# Mutating a nanobody against avian profilin

A tyrosine projects from a helix of avian profilin, offering a binder both an aromatic ring to lean on and a hydroxyl to hydrogen-bond.

Target sequence: MIQLQTLLNESLIRTKHVENAAAIAINEREVCASTSGFYVPPENAINLIYAFYKNLLQVRKEGLYFKQKHYKCVRADEHSIYLKNADGGLIVVKTKAFILIAMYRVGMYPSVCVEAVEKLGKTNTCTCVPACQWFTDWLCS

Starting nanobody: DVQLVESGGGLVQPGGSLRLSCAASESDFSDYIMAWYRQGPGEQRELVAVIDDKGDTDYADSVKGRFTISRDNAKNMVYLLMSNLRPEDTAVYYCNRLSYGPWGQGTQVTVSS

Computed backbone of the complex, before any changes:
């Protein structure tokens, strides 16, 4: 079994340019995986879902707040939202089933963070890698 | 900048109803997705209901069927009709634009017998 949390650690944290990572299950509207010590408040998870589906224009104009810090928008489209502030950055990638969150801090290379999370987002985490292990086997069958 | 004034809170018995109001001062109010949030004692602030610029709504599972969000773009108002209130609905209720950080004072709702 490969858990989504294992994928976050191996694909993102191990680059040493992602400080924290998490995944939001879009249909369940909840965080389904996060790296050690990283708490994503439920209101933030729902706000990120709405950012992709209903709020892109406002995110481009004004950025957004995540964990009570403001982030300016670098770019945003229906696939990905890149944000930054003085302390680091927040890279958010939407897949069919998940929204992937990767944060980097000052001193980490944003380009490495972006590449890693975009690459992970292209992986079919539900059907090809029995990543549905946090879903029961009957959901993947 | 953002000026949001919540009102209509109060003390109510379980099973009761309240209607919250939110007055916004911004001229482009009709373009924004508006939301109600709440924060109970010792809890994190949570999204309760959302209404987009077209009037489409969505709700937290904990309040579906009991709460109704609405807006009046001519008056720059957002409302939250709360029915069949429960003690766990006790919170300070806040109105805001979705994903915006600055908050108003909120309005206290207390559900107690």
């Amino acid at each position: 079994m490969i858990q989504l949390q294992t994928l976050l650690n191996e694909s993102l944290i191990r680059t040493k340019h992602v400080e924290n990572a998490a995944a939001i299950a879009i249909n369940e509207r909840e965080v389904c995986a996060s790296t050690s010590g990283f708490y994503v408040p439920p209101e933030n998870a729902i706000n990120l879902i709405y950012a992709f589906y209903k709020n892109l224009l406002q995110v481009r104009k004004e950025g957004l707040y995540f964990k009570q810090k403001h982030y300016k928008c670098v770019r945003a489209d229906e696939h990905s939202i890149y944000l930054k502030n003085a302390d680091g950055g927040l890279i958010v990638v939407k897949t069919k089933a998940f929204i992937l969150i990767a944060m980097y801090r000052v001193g980490m290379y944003p380009s490495v963070c972006v590449e890693a999370v975009e690459k992970l987002g292209k992986t079919n985490t539900c059907t090809c890698v029995p990543a549905c292990q946090w879903f029961t086997d009957w959901l993947c069958s | 900048d953002v000026q949001l004034v919540e009102s209509g809170g109060g003390l109510v018995q379980p099973g009761g109803s309240l209607r919250l109001s939110c007055a916004a001062s911004e001229s482009d109010f009709s373009d924004y997705i508006m939301a109600w949030y709440r924060q109970g004692p010792g809890e994190q602030r949570e999204l309760v209901a959302v209404i987009d610029d077209k009037g489409d709504t969505d709700y937290a599972d904990s309040v579906k069927g009991r709460f109704t969000i609405s807006r009046d773009n001519a008056k720059n108002m957002v409302y939250l009709l709360m029915s069949n209130l429960r003690p766990e609905d006790t919170a300070v209720y806040y109105c805001n634009r979705l994903s915006y950080g600055p908050w108003g004072q909120g309005t206290q709702v207390t559900v107690s017998s």

This tyrosine, Tyr50, meets the binder's Leu47, Val50, Asp58 and Leu98. Nearby, the target presents polar helical residues, including Lys54, Asn55, Gln58 and Glu62, and a strand bearing Tyr65. Numbering runs sequentially along each chain rather than following an antibody convention. All structures and outcomes here are computed: a prediction, not an experiment, settles each comparison.

## Y32D and S99G

Pairing Y32D in CDR1 with S99G in CDR3 is predicted to be tolerated, with no clear change from the starting design. Aspartate gives up most of Tyr32's packing against target Gln58, while glycine keeps the main-chain hydrogen bond to target Tyr65. The pair is not retained.

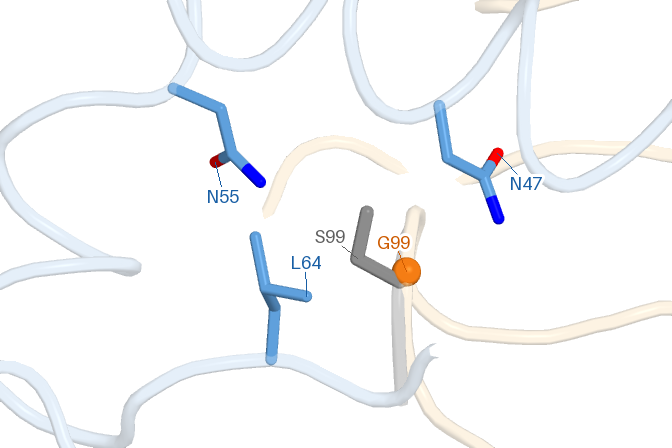
S99G beside target Asn47, Asn55 and Leu64, with the old side chain in gray, the new residue in orange and the target in blue. In every panel, a dashed line is a polar contact in that particular model; the description keeps to bonds found in a majority of the models.

## D58R and P102S

With D58R in CDR2 and P102S in CDR3, the modelled interface deteriorates sharply. Asp58 normally forms a salt bridge with target Arg29 and a hydrogen bond with target Tyr50, while Pro102 rests on target Tyr65. The variant cannot be placed reliably. Repulsion between two arginines is a plausible cause, although losing the proline may contribute.

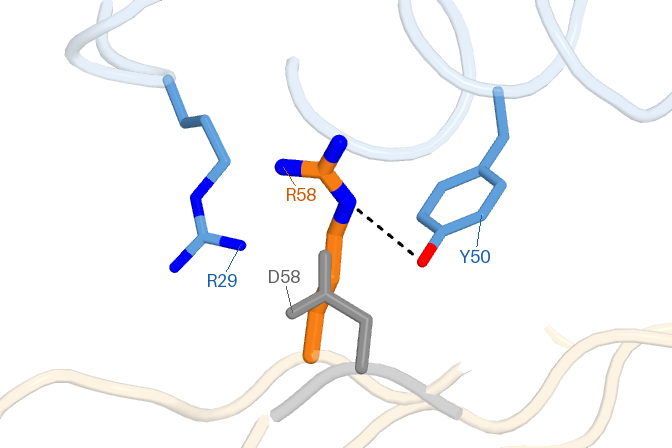
D58R with target Arg29 and Tyr50.

## Y32H and G101M

Y32H in CDR1 and G101M in CDR3 are together computed to be neutral, so the starting design remains the current lead. Histidine replaces packing against target Gln58 with a hydrogen bond, and methionine reaches target Tyr65 and Gln68, where glycine only grazed Tyr65. Binder Tyr37 loses its contact with target Glu43, perhaps offsetting these additions.

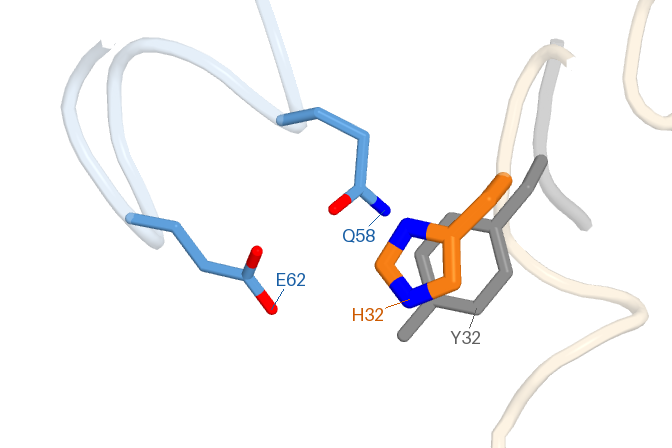
Y32H near target Gln58 and Glu62.

## D56Q and R97N

The combination of D56Q in CDR2 and R97N in CDR3 is predicted to be severely damaging, and no dependable complex emerges. In the current lead, Asp56 only brushes target Lys54, whereas Arg97 pairs with target Glu62. A short, neutral asparagine cannot supply that salt bridge, making R97N the likelier, though unproven, cause.

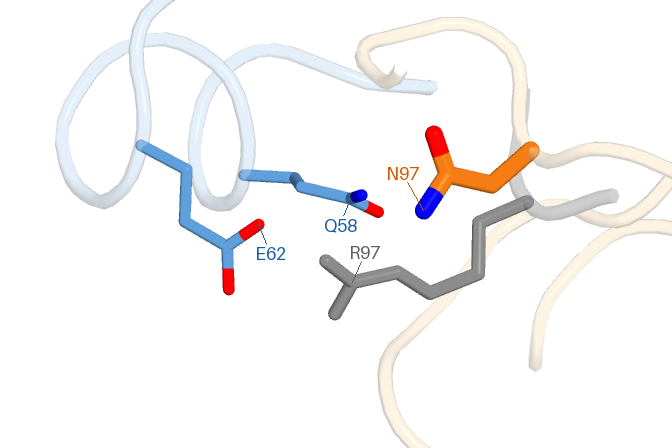
R97N with target Gln58 and Glu62.

## S99G

On its own, S99G outperforms the starting design in silico and becomes the current lead. The main-chain bond to target Tyr65 persists, and neighboring binder Leu98 gains a backbone hydrogen bond with target Asn55. Glycine's small size and flexibility may let CDR3 settle more comfortably. By comparison, Y32D appears to cancel this benefit in the first variant.

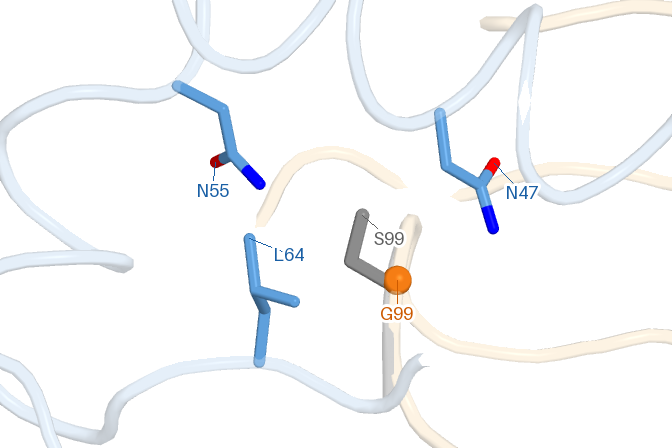
S99G among target Asn47, Asn55 and Leu64.

## L98R and Y100F

Two CDR3 mutations, L98R and Y100F, are computed to be strongly unfavorable. Before mutation, Leu98 lies against target Tyr50 and bonds to target Asn55, and Tyr100 leans on target Tyr65; afterwards, the binding arrangement is uncertain. A long, charged arginine may suit leucine's nonpolar contact poorly, but its effect cannot be separated from removal of the tyrosine hydroxyl.

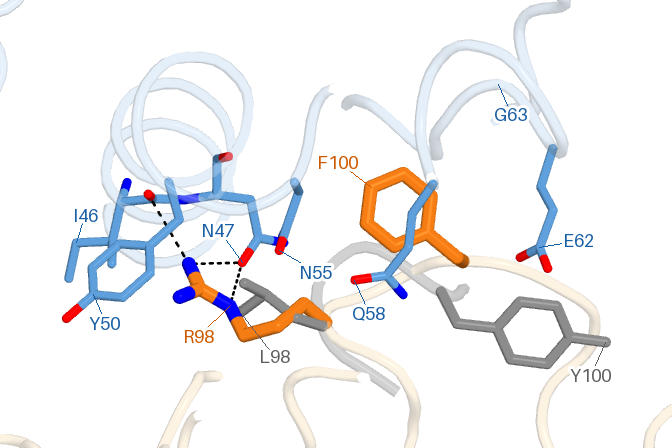
L98R and Y100F with target residues including Tyr50, Asn55, Gln58 and Glu62.

## G99P and G101S

The variant carrying G99P and G101S in CDR3 underperforms the current lead in silico. Proline contacts target Gln58 and Leu64, but the main-chain bond to target Tyr65 disappears, perhaps because proline lacks an amide hydrogen and constrains the backbone. Ser101 finds no lasting partner. Binder Pro102 also leaves target Tyr65, and binder Tyr37 loses a hydrogen bond to target Asn47.

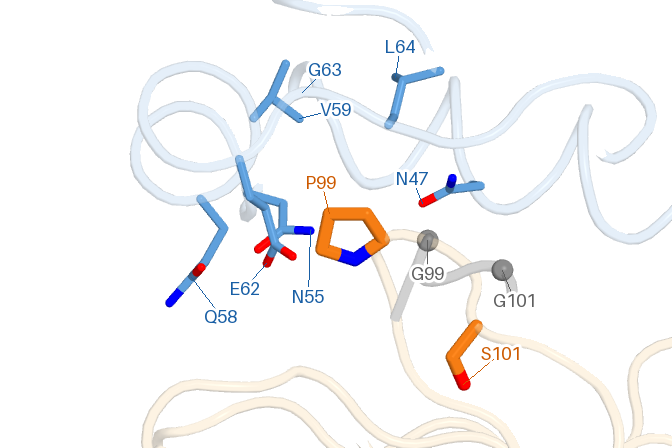
G99P and G101S with target residues including Asn47, Gln58 and Leu64.

## G99P and Y100F

When G99P accompanies Y100F, the modelled interface deteriorates greatly. Both original residues engage target Tyr65, Gly99 through its backbone and Tyr100 through packing. The new complex is too uncertain to interpret, but a second setback involving Pro99 suggests that proline fits poorly against this strand.

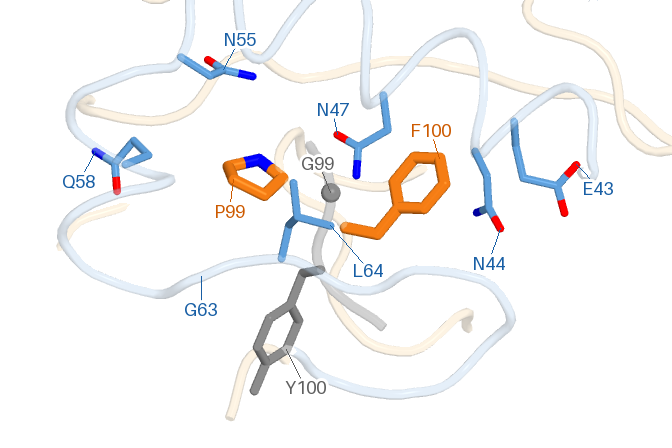
G99P and Y100F with target residues including Glu43, Asn47, Gln58 and Leu64.

## Y100L

The single CDR3 mutation Y100L is predicted to be damaging. Whereas tyrosine lies against target Tyr65, leucine turns to target Gln58 and Glu62. Binder Leu98 gains a backbone hydrogen bond with target Gln58, but binder Pro102 loses its hold on target Tyr65. The new helix contacts apparently do not repay the packing lost on the strand.

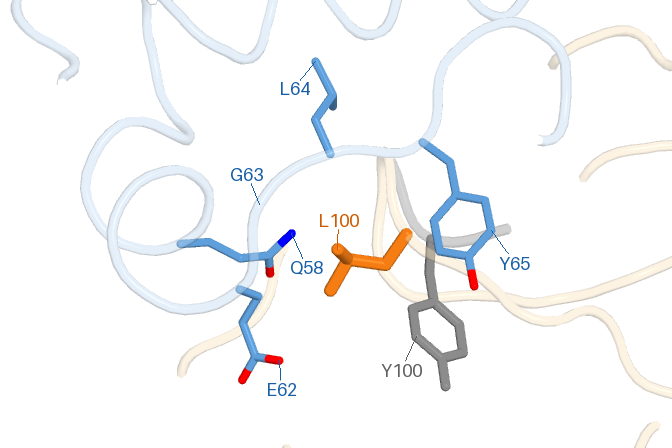
Y100L beside target Gln58, Glu62, Gly63, Leu64 and Tyr65.

## I33N and Y100L

Combining I33N in CDR1 with Y100L is predicted to be advantageous, and both enter the current lead. Where Ile33 simply rests against target Lys54 and Asn55, asparagine hydrogen-bonds to the backbone of the first and to the second. Leu100 leaves target Tyr65 for target Gln58, Val59 and Glu62. Elsewhere, binder Asp28 gains a salt bridge with target Lys61, and binder Leu98 trades its bond to target Asn55 for packing.

Because Y100L alone is unfavorable, I33N accounts for the recovery in this background, probably by matching an amide to a polar surface.

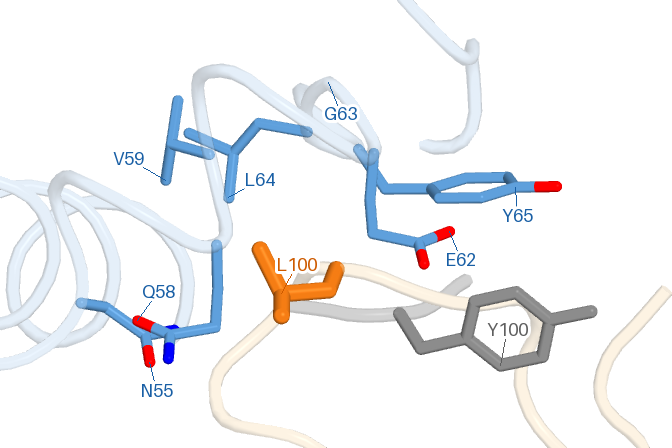
Y100L with target residues including Asn55, Gln58, Val59 and Glu62.

## G101F and P102T

G101F and P102T, adjacent in CDR3, underperform by a wide margin in silico. Phenylalanine reaches target Glu43, Asn47 and Tyr65, far more than glycine does, but threonine abandons proline's contact with Tyr65. Binder Asp28 also loses its salt bridge, and binder Asp31 and Tyr32 lose contacts with target Gln58. The added bulk may shift the nanobody, although neither mutation is tested alone.

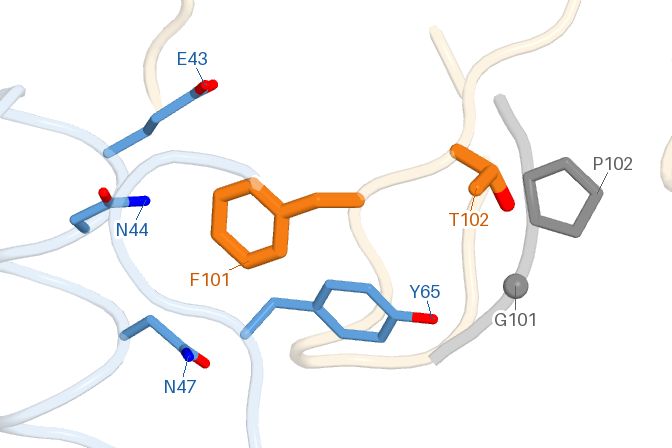
G101F and P102T near target Glu43, Asn44, Asn47 and Tyr65, with the previous binder superimposed on the new pose.

## G99F

Introducing G99F into CDR3 is computed to be highly unfavorable. Glycine pairs its backbone with that of target Tyr65, whereas the phenylalanine variant has no credible docked arrangement. This close approach probably leaves too little room for a ring, consistent with glycine outperforming even serine.

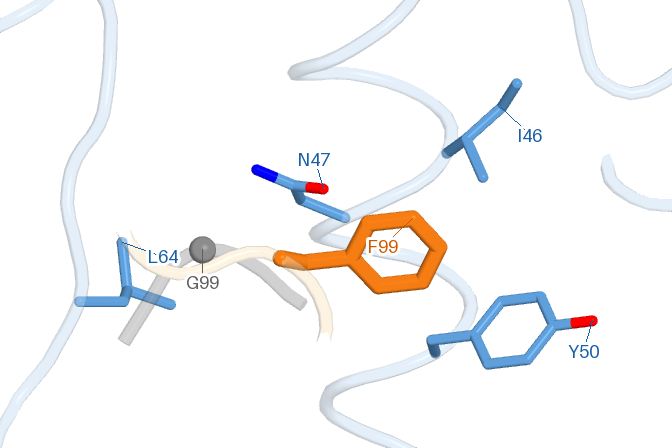
G99F among target Ile46, Asn47, Tyr50 and Leu64.

## D31T and M34V

With D31T and M34V in CDR1, the modelled interface improves greatly, and this variant becomes the current lead. Asp31's backbone hydrogen bond with target Gln58 dwindles to a glancing contact, and neither methionine nor valine at 34 steadily touches the target. Binder Asp28 loses its salt bridge, and binder Tyr32 its contacts with target Gln58 and Glu62. The contacts do not explain the gain, and neither mutation can be credited alone.

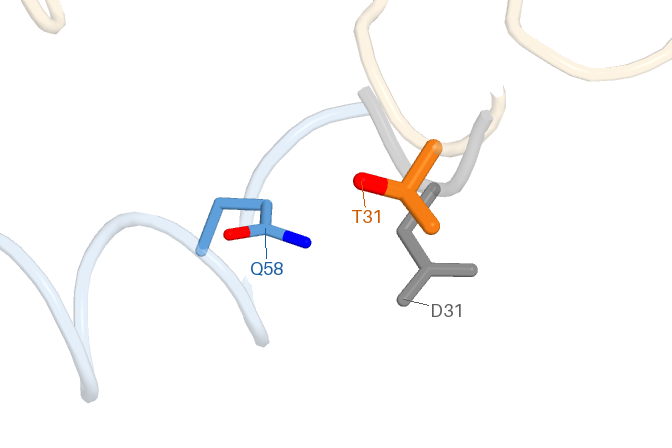
D31T beside target Gln58.

## L100G

The CDR3 mutation L100G is predicted to be very damaging. In the current lead, leucine nestles against target Asn55, Gln58 and Val59; glycine merely skims target Asn47 and Tyr65. Despite some new contacts elsewhere, binder Arg97 loses its backbone bond with target Asn55, and binder Pro102 and Trp103 lose their packing. The leucine side chain seems to anchor the surrounding loop.

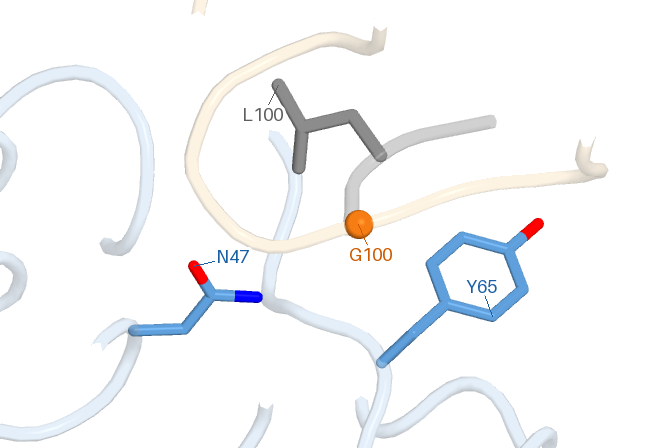
L100G near target Asn47 and Tyr65, with the previous binder superimposed on the new pose.

## R97N and G99Y

Together, R97N and G99Y in CDR3 markedly underperform the current lead in silico, leaving no trustworthy model of the complex. Arg97 ordinarily links to target Asn55 and Glu62, and Gly99 to target Tyr65. Lost charge pairing and crowding at the strand are both plausible, and both agree with earlier variants.

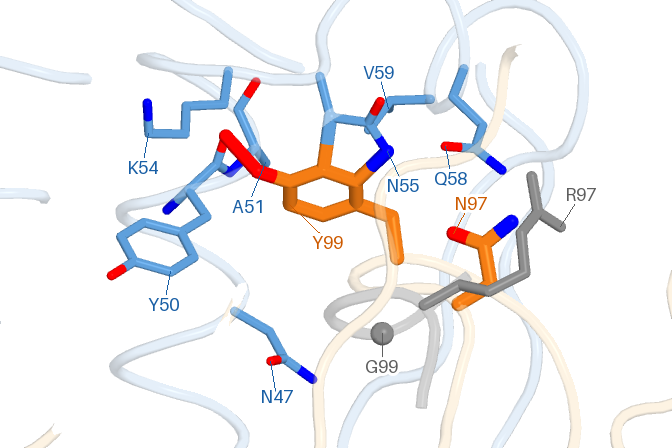
R97N and G99Y with target residues including Asn47, Tyr50, Asn55 and Gln58.

## The design carrying D31T, I33N, M34V, S99G and Y100L

The best design overall is computed to be far more favorable than the start, and its interface is confidently predicted.

Final sequence: DVQLVESGGGLVQPGGSLRLSCAASESDFSTYNVAWYRQGPGEQRELVAVIDDKGDTDYADSVKGRFTISRDNAKNMVYLLMSNLRPEDTAVYYCNRLGLGPWGQGTQVTVSS

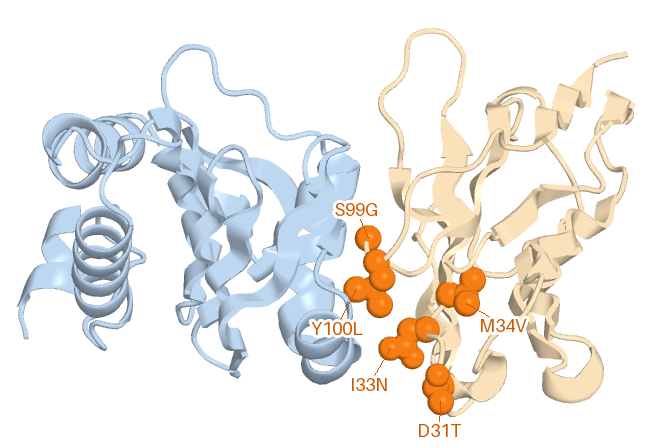
The final complex, with the target in pale blue, the binder in pale orange and the side chains that differ from the start as orange spheres.

## What this target asks of a binder

The predictions favor aliphatic side chains around target Tyr50, supplied by binder Leu47, Val50 and Leu98, with a hydrogen bond from binder Asp58. The polar helical surface suits complementary partners: binder Asn33 for target Lys54 and Asn55, binder Asp52 for target Lys54, and binder Arg97 for target Glu62. Framework residues Tyr37, Arg45 and Trp103 gather around target Glu43, although no variant tests them.

In CDR3, the models prefer glycine at 99 for backbone pairing with target Tyr65, and they retain Pro102 against the same residue. Leucine at 100 is favored in the company of Asn33. In CDR1, Thr31 and Val34 are favored as a pair, for reasons the contacts leave open.

The predictions argue most directly against an aromatic ring at 99 and against removing the side chain at 100. Paired mutations also caution against proline at 99, arginine at 58 or 98, and replacing Arg97 or Pro102. Extra contacts from larger residues at 101 bring no predicted gain in the combinations tried, so a new contact is best judged alongside what the rest of the interface gives up.